# Side chains at a minibinder's interface with a Fis family regulator

The binder covered a mostly helical surface of a Fis family transcriptional regulator from *Paraburkholderia humisilvae*, where exposed aromatic and aliphatic side chains lay among acidic residues and arginines. The structures and binding effects described here came from a prediction model, so they are plausible estimates and not measurements.

Target sequence: MPVSKRSTRSRGTPQPHRTRRLFLPLARSDAEKVILRCRLEFEAIRQGRADRANLDQMASTLLLIRYLTEAGHGLLPLPFFYETELMLFDAMEVYMRDGTPVVPGPLVERLVAAVNEYDRQLRETRLQAVIDASRKLDAYIARIKASLAERTSSAEPDPEETDAGD

Starting binder, 69 residues: NELKKEFIKIVKKLKESYDKGDKEDFYKNLEKFKKIFKEFLKEGDDDNEFLKKMSDKFGFLFYLLKEIF

The predicted pose of the binder on its target:
């Protein structure tokens, strides 16, 4: 990077601080802050006090963990995520229908396993891979929102319906 | 293969139900979608790309639920 070359940090070695950070995991203190926040938000679910925001955030986190796993940074098999995502969707649907704040024990157990995997991923996965997975999540959400806007304005088929495989 | 065809059909029905504002039919088809997904998961590991496509529909379906409520 031209800007990196002019900084005092690149004096003896080209771009050492910027490039090295992307190949290394988050600093331990940063990783600990992220996982602590995740575990605190998950605690409401564990205690049967889930609200809409807790479930939304857990769904987003679960997708991020799966994307990291798909990128080669996971120890849990992909079917674990597909099953857990279904179970979480069921719990979210129940919450939306009748406000039930309690999630089933089997789902809680799976979410504990997922959060523990996230903890490991944050400590061990190079930062660039975490950024890439986060961008993939953002792109997924953007596609959903674009799909909803297209349907409202044009009444056309959902872009997901036009996949060649379907 | 029959599950894949049934999946495509139910996704179309979900979209139709949502467009009509028919909440009961939407939830009915949503239950069918979940059953198909469970059956495909039980049959195994043959097509992770198709399972990914099915699972990616949950995000879209959840956003639809948020709009309905």
């Amino acid at each position: 990077m031209p800007v990196s070359k002019r900084s005092t940090r690149s004096r003896g070695t080209p771009q050492p601080h910027r490039t090295r950070r992307l190949f290394l995991p988050l600093a331990r203190s940063d990783a600990e802050k992220v996982i602590l926040r995740c575990r605190l938000e998950f605690e409401a679910i564990r205690q049967g006090r889930a609200d809409r925001a807790n479930l939304d955030q857990m769904a987003s986190t679960l997708l991020l963990i799966r994307y990291l796993t798909e990128a080669g940074h996971g120890l849990l098999p992909l079917p674990f995520f597909y099953e857990t995502e279904l179970m979480l969707f069921d719990a979210m649907e129940v919450y939306m229908r009748d406000g039930t704040p309690v999630v089933p024990g089997p789902l809680v157990e799976r979410l504990v396993a997922a959060v523990n995997e996230y903890d490991r991923q944050l400590r061990e996965t190079r930062l660039q891979a975490v950024i890439d997975a986060s961008r993939k999540l953002d792109a997924y959400i953007a596609r959903i929102k674009a799909s909803l806007a297209e349907r409202t304005s044009s009444a056309e088929p959902d872009p997901e319906e036009t996949d060649a495989g379907d | 293969n029959e599950l894949k065809k049934e999946f495509i059909k139910i996704v179309k029905k979900l979209k139709e139900s949502y467009d009509k504002g028919d909440k009961e039919d939407f939830y009915k088809n949503l239950e069918k979608f979940k059953k198909i997904f469970k059956e495909f998961l039980k049959e195994g590991d043959d097509d992770n790309e198709f399972l990914k496509k099915m699972s990616d529909k949950f995000g879209f379906l959840f956003y639809l639920l948020k709009e309905i409520f």

The binder's second and third helices lay across target Tyr82, Leu86 and Phe89, and the third also reached target Tyr140, Ile144 and Leu148. Every substitution was in the binder, and each variant was built from, and compared with, the best design so far.

## The third helix and its neighbours

Changing Asn48 to Phe was predicted to be neutral. Early in the third helix, the asparagine had no consistent partner, whereas the phenylalanine rested against target Leu78 and Pro79. That added nonpolar contact came with losses elsewhere, and the starting design was retained.

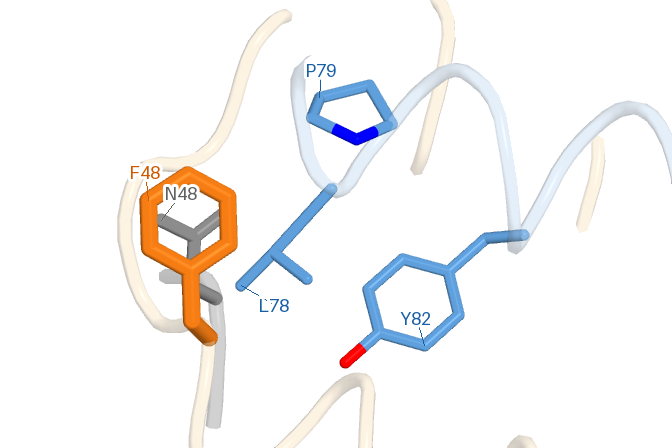
Asn48 to Phe beside target Leu78, Pro79 and Tyr82, with the old side chain gray, the new one orange and target residues blue. Throughout, dashed lines are the polar contacts of just the one model drawn; only those that persist from model to model count as bonds in the text.

Phe60 to Ile, further along the same helix, was predicted to boost binding and was carried forward. The ring had lain against target Ile144 and Leu148, while isoleucine only grazed these residues and Ser147. Binder Phe62 and Lys66 now reached target Met96, so the smaller side chain may have let the rest of the helix settle more comfortably.

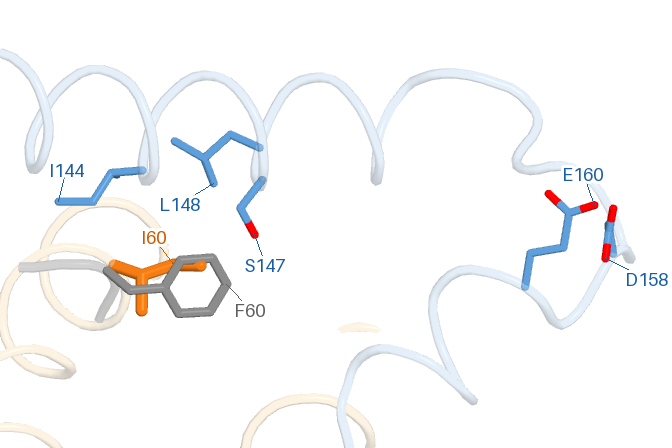
Phe60 to Ile near target Ile144, Ser147 and Leu148.

A variant combining Asp19 to Gln, Lys34 to Arg and Leu51 to Tyr, one in each helix, was predicted to bind far worse. Asp19 had formed a salt bridge with target Arg151, Lys34 had paired with target Asp90 and Glu93, and Leu51 had leaned on target Tyr82. The variant could not be placed reliably, leaving no new contacts to interpret, and it was dropped.

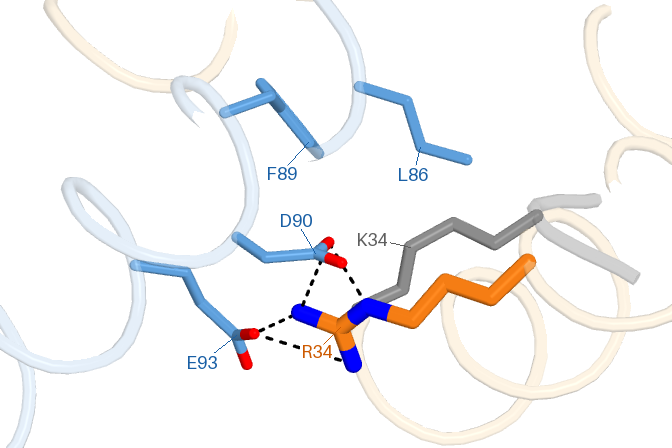
Lys34 to Arg among target Leu86, Phe89, Asp90 and Glu93.

Together, Tyr27 to His, Ile60 to Thr and Leu64 to His were predicted to diminish binding sharply and were not kept. In the second helix, His27 only brushed target Glu93 and Arg97, against which the tyrosine had packed. In the third, Thr60 gained a backbone hydrogen bond with target Tyr140, and His64 bonded to target Ser147, but the binder shifted. New hydrogen bonds must repay the cost of taking polar groups out of water, and perhaps these did not.

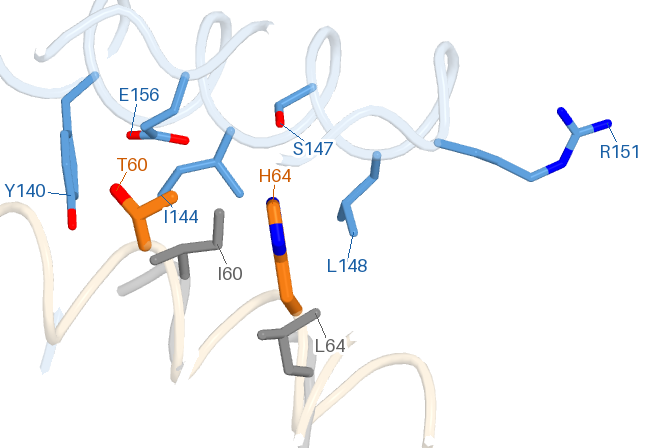
Ile60 to Thr and Leu64 to His near target Tyr140, Ile144, Ser147 and Leu148.

## Around target Tyr82 and Arg66

The combination of Phe37 to Leu, Leu41 to Ile and Asp56 to Glu was predicted to be strongly deleterious and was discarded. Phe37 and Leu41 had both met target Tyr82 from the second helix, while binder Asp56 had paired with target Arg66. Although each substitution preserved nonpolar character or charge, no dependable binding arrangement emerged.

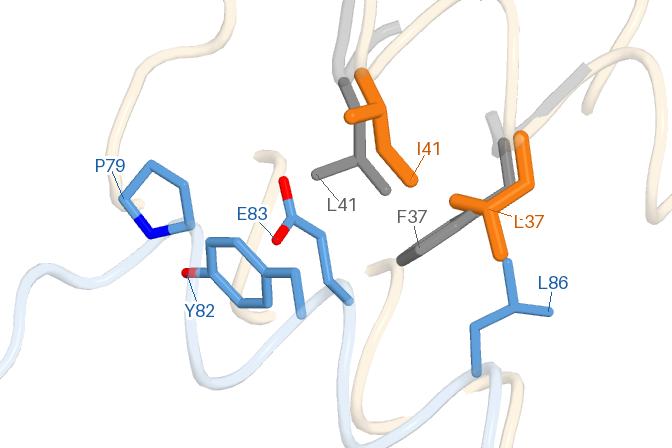
Leu41 to Ile and Phe37 to Leu, overlaid on the earlier design's pose, with target Pro79, Tyr82, Glu83 and Leu86.

With Asp56 to Met, in the middle of the third helix, the design was predicted to bind worse. Methionine kept the backbone hydrogen bond to target Tyr140 and lay against Arg143 beside it, but could not form the salt bridge with target Arg66. The extra packing apparently did not replace that charge pair, so aspartate stayed.

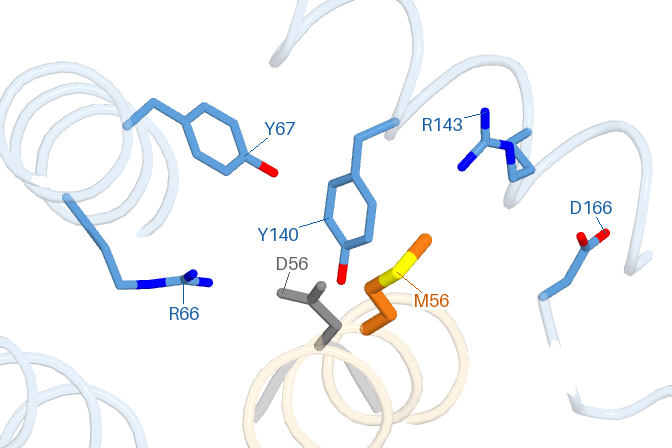
Asp56 to Met near target Arg66, Tyr67, Tyr140 and Arg143.

Leu41 to Ile alone was predicted to diminish binding and was set aside. Both isomers touched target Tyr82 and Glu83, so the local contacts did not explain the result. Further away, binder Asp56 traded target Arg66 for Arg143, which suggested that moving the side chain's branch point had effects beyond its own site.

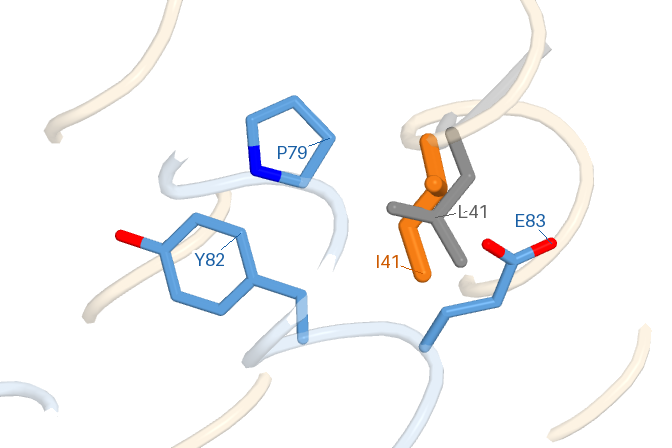
Leu41 to Ile beside target Pro79, Tyr82 and Glu83.

On its own, Leu51 to Tyr was predicted to be highly deleterious. Leucine had sat against target Tyr82, whereas the tyrosine variant had no trustworthy position on the target and was dropped. This substitution could therefore have been enough to account for the result of the earlier triple variant that contained it.

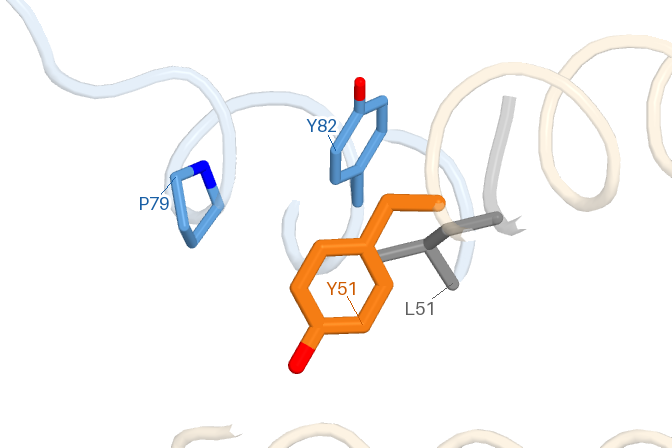
Leu51 to Tyr near target Pro79 and Tyr82.

The Leu51 to Trp variant was also predicted to bind far worse, and leucine remained. Again, no reliable complex showed what became of the contact with target Tyr82. The two aromatic replacements together suggested a space that fitted leucine but was too tight for a large, rigid ring.

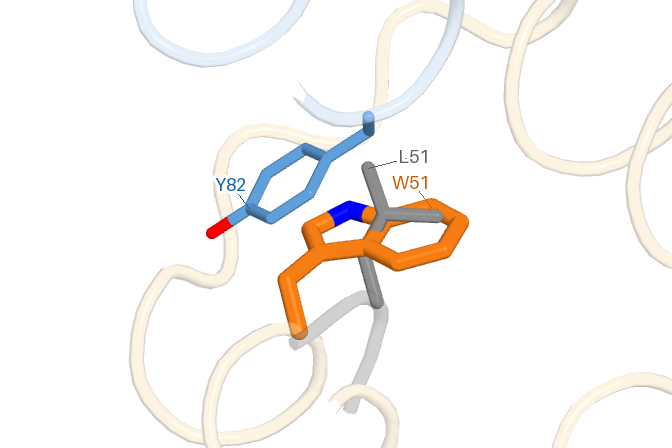
Leu51 to Trp next to target Tyr82.

Phe37 to Leu by itself was predicted to diminish binding greatly and was rejected. Phenylalanine had spanned target Tyr82 and Leu86, but leucine reached only Leu86, and the binder moved. The ring's reach and flat face probably helped hold the second helix against both residues.

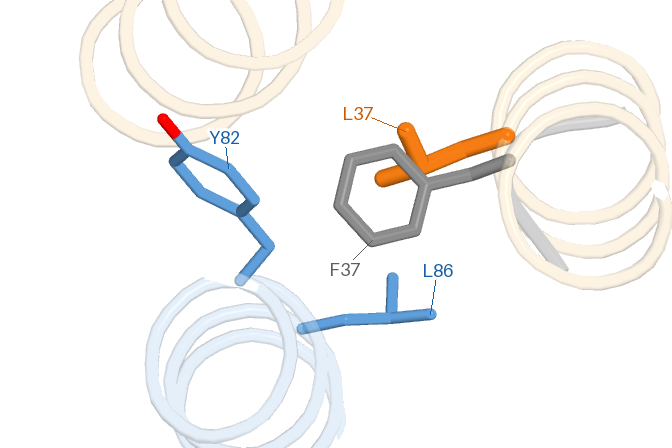
Phe37 to Leu with target Tyr82 and Leu86.

Changing Ser55 to Asn in the third helix was predicted to be severely deleterious. Serine had tucked against target Tyr82 while hydrogen bonding to target Glu85. Asparagine can also donate hydrogen bonds, but its larger amide may not have fitted. The variant's placement was too uncertain to confirm this, and serine was kept.

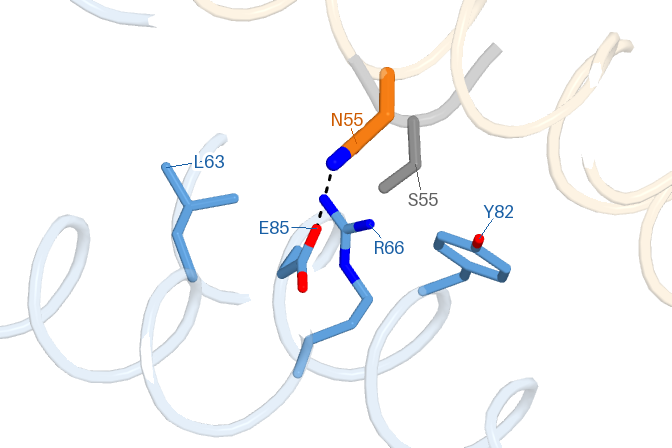
Ser55 to Asn among target Leu63, Arg66, Tyr82 and Glu85.

One helical turn away, Lys52 to Ser was predicted to be beneficial, giving a new best design so far. Lysine had formed a salt bridge with target Glu70, but had also brought its positive charge close to target Arg66 and Lys136. Serine instead hydrogen bonded to target Arg66, Glu70 and Tyr82, and binder Asp56 gained a bond to target Tyr67. A small neutral hydroxyl, able to both donate and accept, seemed better suited to this patch of mixed charge.

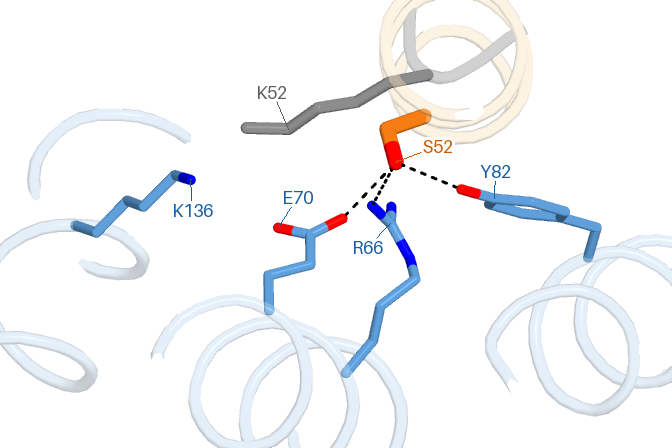
Lys52 to Ser among target Arg66, Glu70, Tyr82 and Lys136.

## Across the face of the second and third helices

Glu31 to Met, Asn48 to Phe and Phe58 to Tyr were jointly predicted to boost binding, and all three were carried forward. Met31, in the second helix, had no lasting target contact but removed a negative charge near target Glu93. Phe48 touched target Pro79 as well as Leu78, and Tyr58 kept a ring against target Leu86 and Phe89. The binder shifted, with its Tyr27 gaining a hydrogen bond to target Glu93 as its Lys34 lost a salt bridge there. Relief of repulsion may have contributed, though no single substitution could be credited.

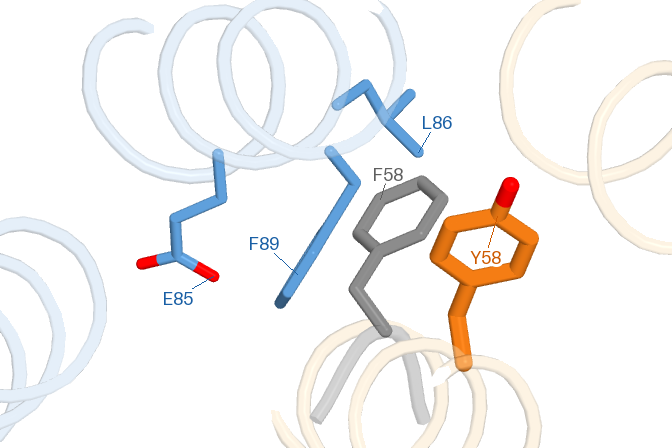
Phe58 to Tyr beside target Glu85, Leu86 and Phe89.

A variant with only Asp56 to Glu was predicted to bind much worse and was discarded. Aspartate had engaged target Arg66 and Tyr67, whereas glutamate, one methylene longer, paired with target Arg143. Binder Ser52 also lost its side-chain hydrogen bond to target Tyr82. The placement of the carboxylate appeared to matter, since the charge was unchanged.

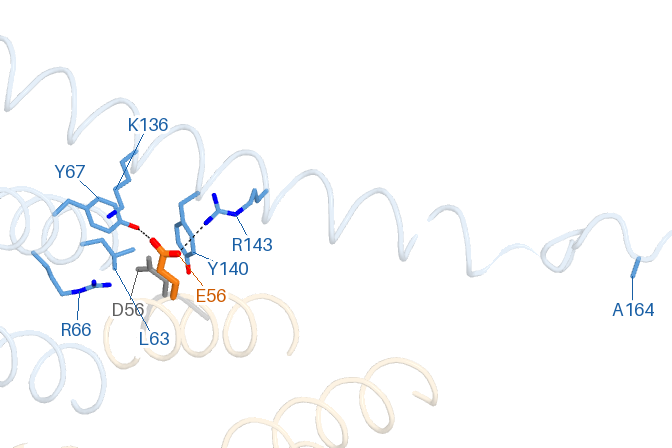
Asp56 to Glu near target Arg66, Tyr67, Tyr140 and Arg143.

Combining Lys42 to Arg, Asp56 to Glu and Glu67 to Asp was predicted to be strongly deleterious, and none was kept. Position 42 had no regular target partner before or after. Late in the third helix, the shorter acid at 67 switched from target Arg52 to Arg151. Glu56 again left target Arg66 for Arg143, which could have explained the loss by itself.

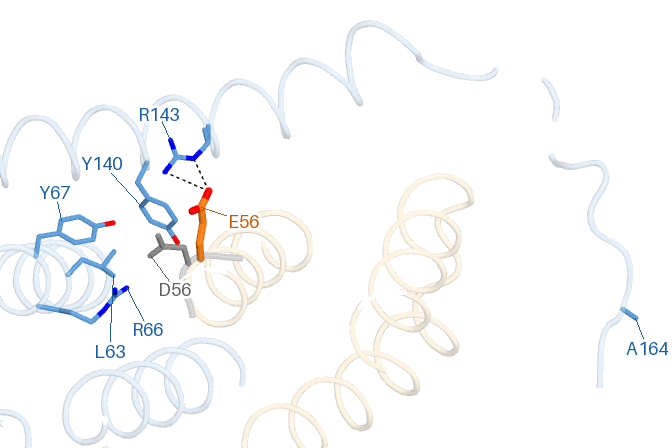
Asp56 to Glu in the combined variant, with target Arg66, Tyr67, Tyr140 and Arg143.

With Ser55 to Pro, Asp56 to Gly and Phe62 to Leu, the design was predicted to bind far worse and was dropped. These removed the hydroxyl facing target Glu85, the charge facing target Arg66, and the ring lying on target Phe89, Met92 and Glu93. No credible complex was obtained. Proline and glycine both tend to destabilize helices, so the third helix itself may have suffered.

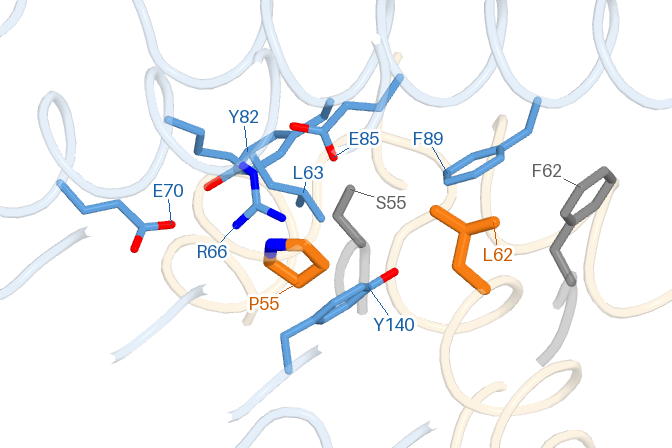
Phe62 to Leu and Ser55 to Pro, overlaid on the earlier design's pose, near target Tyr82, Glu85 and Phe89.

Ser55 to Phe was predicted to diminish binding steeply, so serine stayed. The ring still touched target Tyr82 but could not hydrogen bond to target Glu85. The binder moved, and its Leu41 and Ser52 no longer packed against that tyrosine. As with asparagine, the likely problem was too much bulk where a small hydroxyl had fitted.

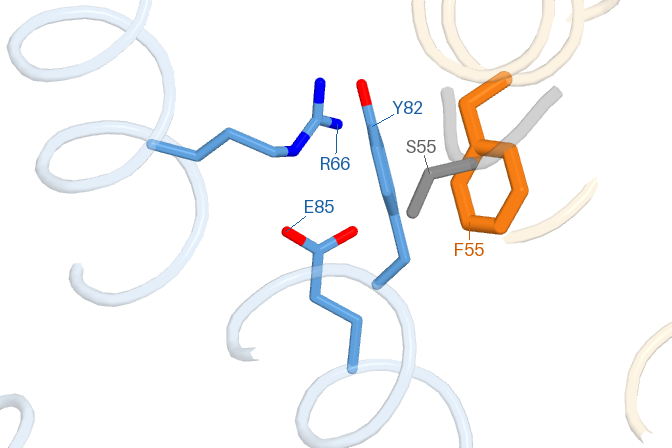
Ser55 to Phe beside target Arg66, Tyr82 and Glu85.

Taken alone, Lys42 to Arg was predicted to be neutral and was not adopted. Neither side chain made persistent contact with the target from this site late in the second helix, and the positive charge was preserved.

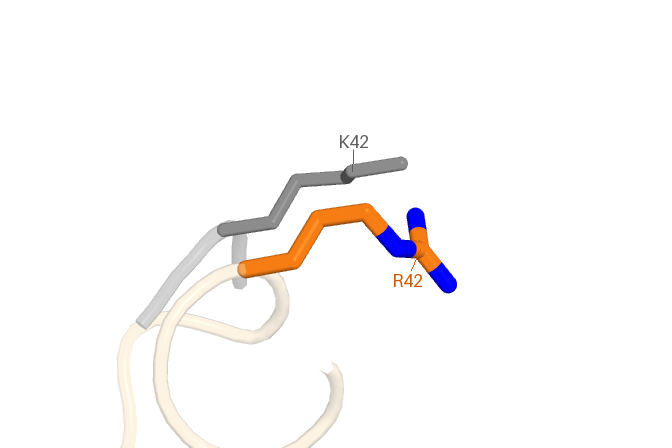
Lys42 to Arg, with no target residue near enough to be drawn.

Reverting Tyr58 to Phe was predicted to leave binding about the same, and tyrosine was retained. Either ring covered target Leu86 and Phe89. The hydroxyl thus seemed dispensable, and the earlier gain from three substitutions more likely involved position 31, position 48 or both.

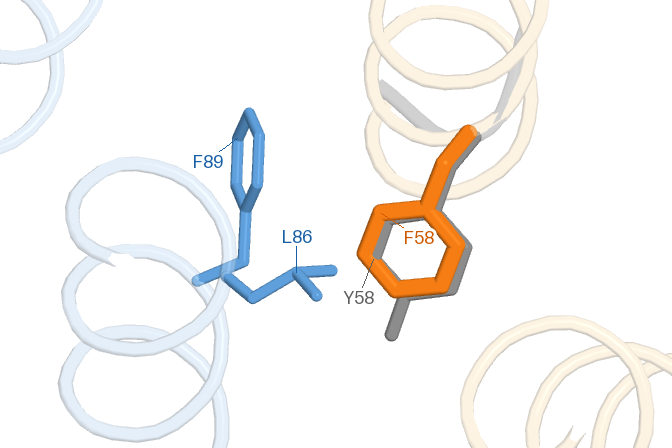
Tyr58 to Phe against target Leu86 and Phe89.

## The whole interface

The best design overall carried Glu31 to Met, Asn48 to Phe, Lys52 to Ser, Phe58 to Tyr and Phe60 to Ile, and was predicted to bind far better than the starting design.

Final sequence: NELKKEFIKIVKKLKESYDKGDKEDFYKNLMKFKKIFKEFLKEGDDDFEFLSKMSDKYGILFYLLKEIF

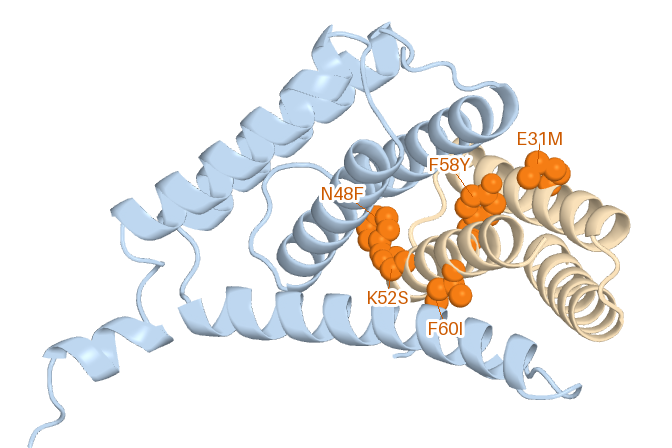
The final complex, with the target pale blue, the binder pale orange and side chains that differ from the start shown as orange spheres.

The predictions favored a close fit around target Tyr82, with an aromatic ring at binder position 37 and leucines at 41 and 51. Beside that cluster they favored short polar side chains: Ser52 facing target Glu70 and Tyr82, Ser55 facing target Glu85, and Asp56 facing target Arg66 and Tyr67. Either Phe or Tyr served at binder position 58 over target Leu86 and Phe89, while Ile was preferred to Phe at 60, near target Ile144.

They argued against large rings at binder position 51, bulkier residues at 55, and lengthening or neutralizing the acid at 56. Like charges near target Arg66, and possibly Glu93, also seemed best avoided. At binder positions 37, 41 and 56, even conservative substitutions were predicted to diminish binding.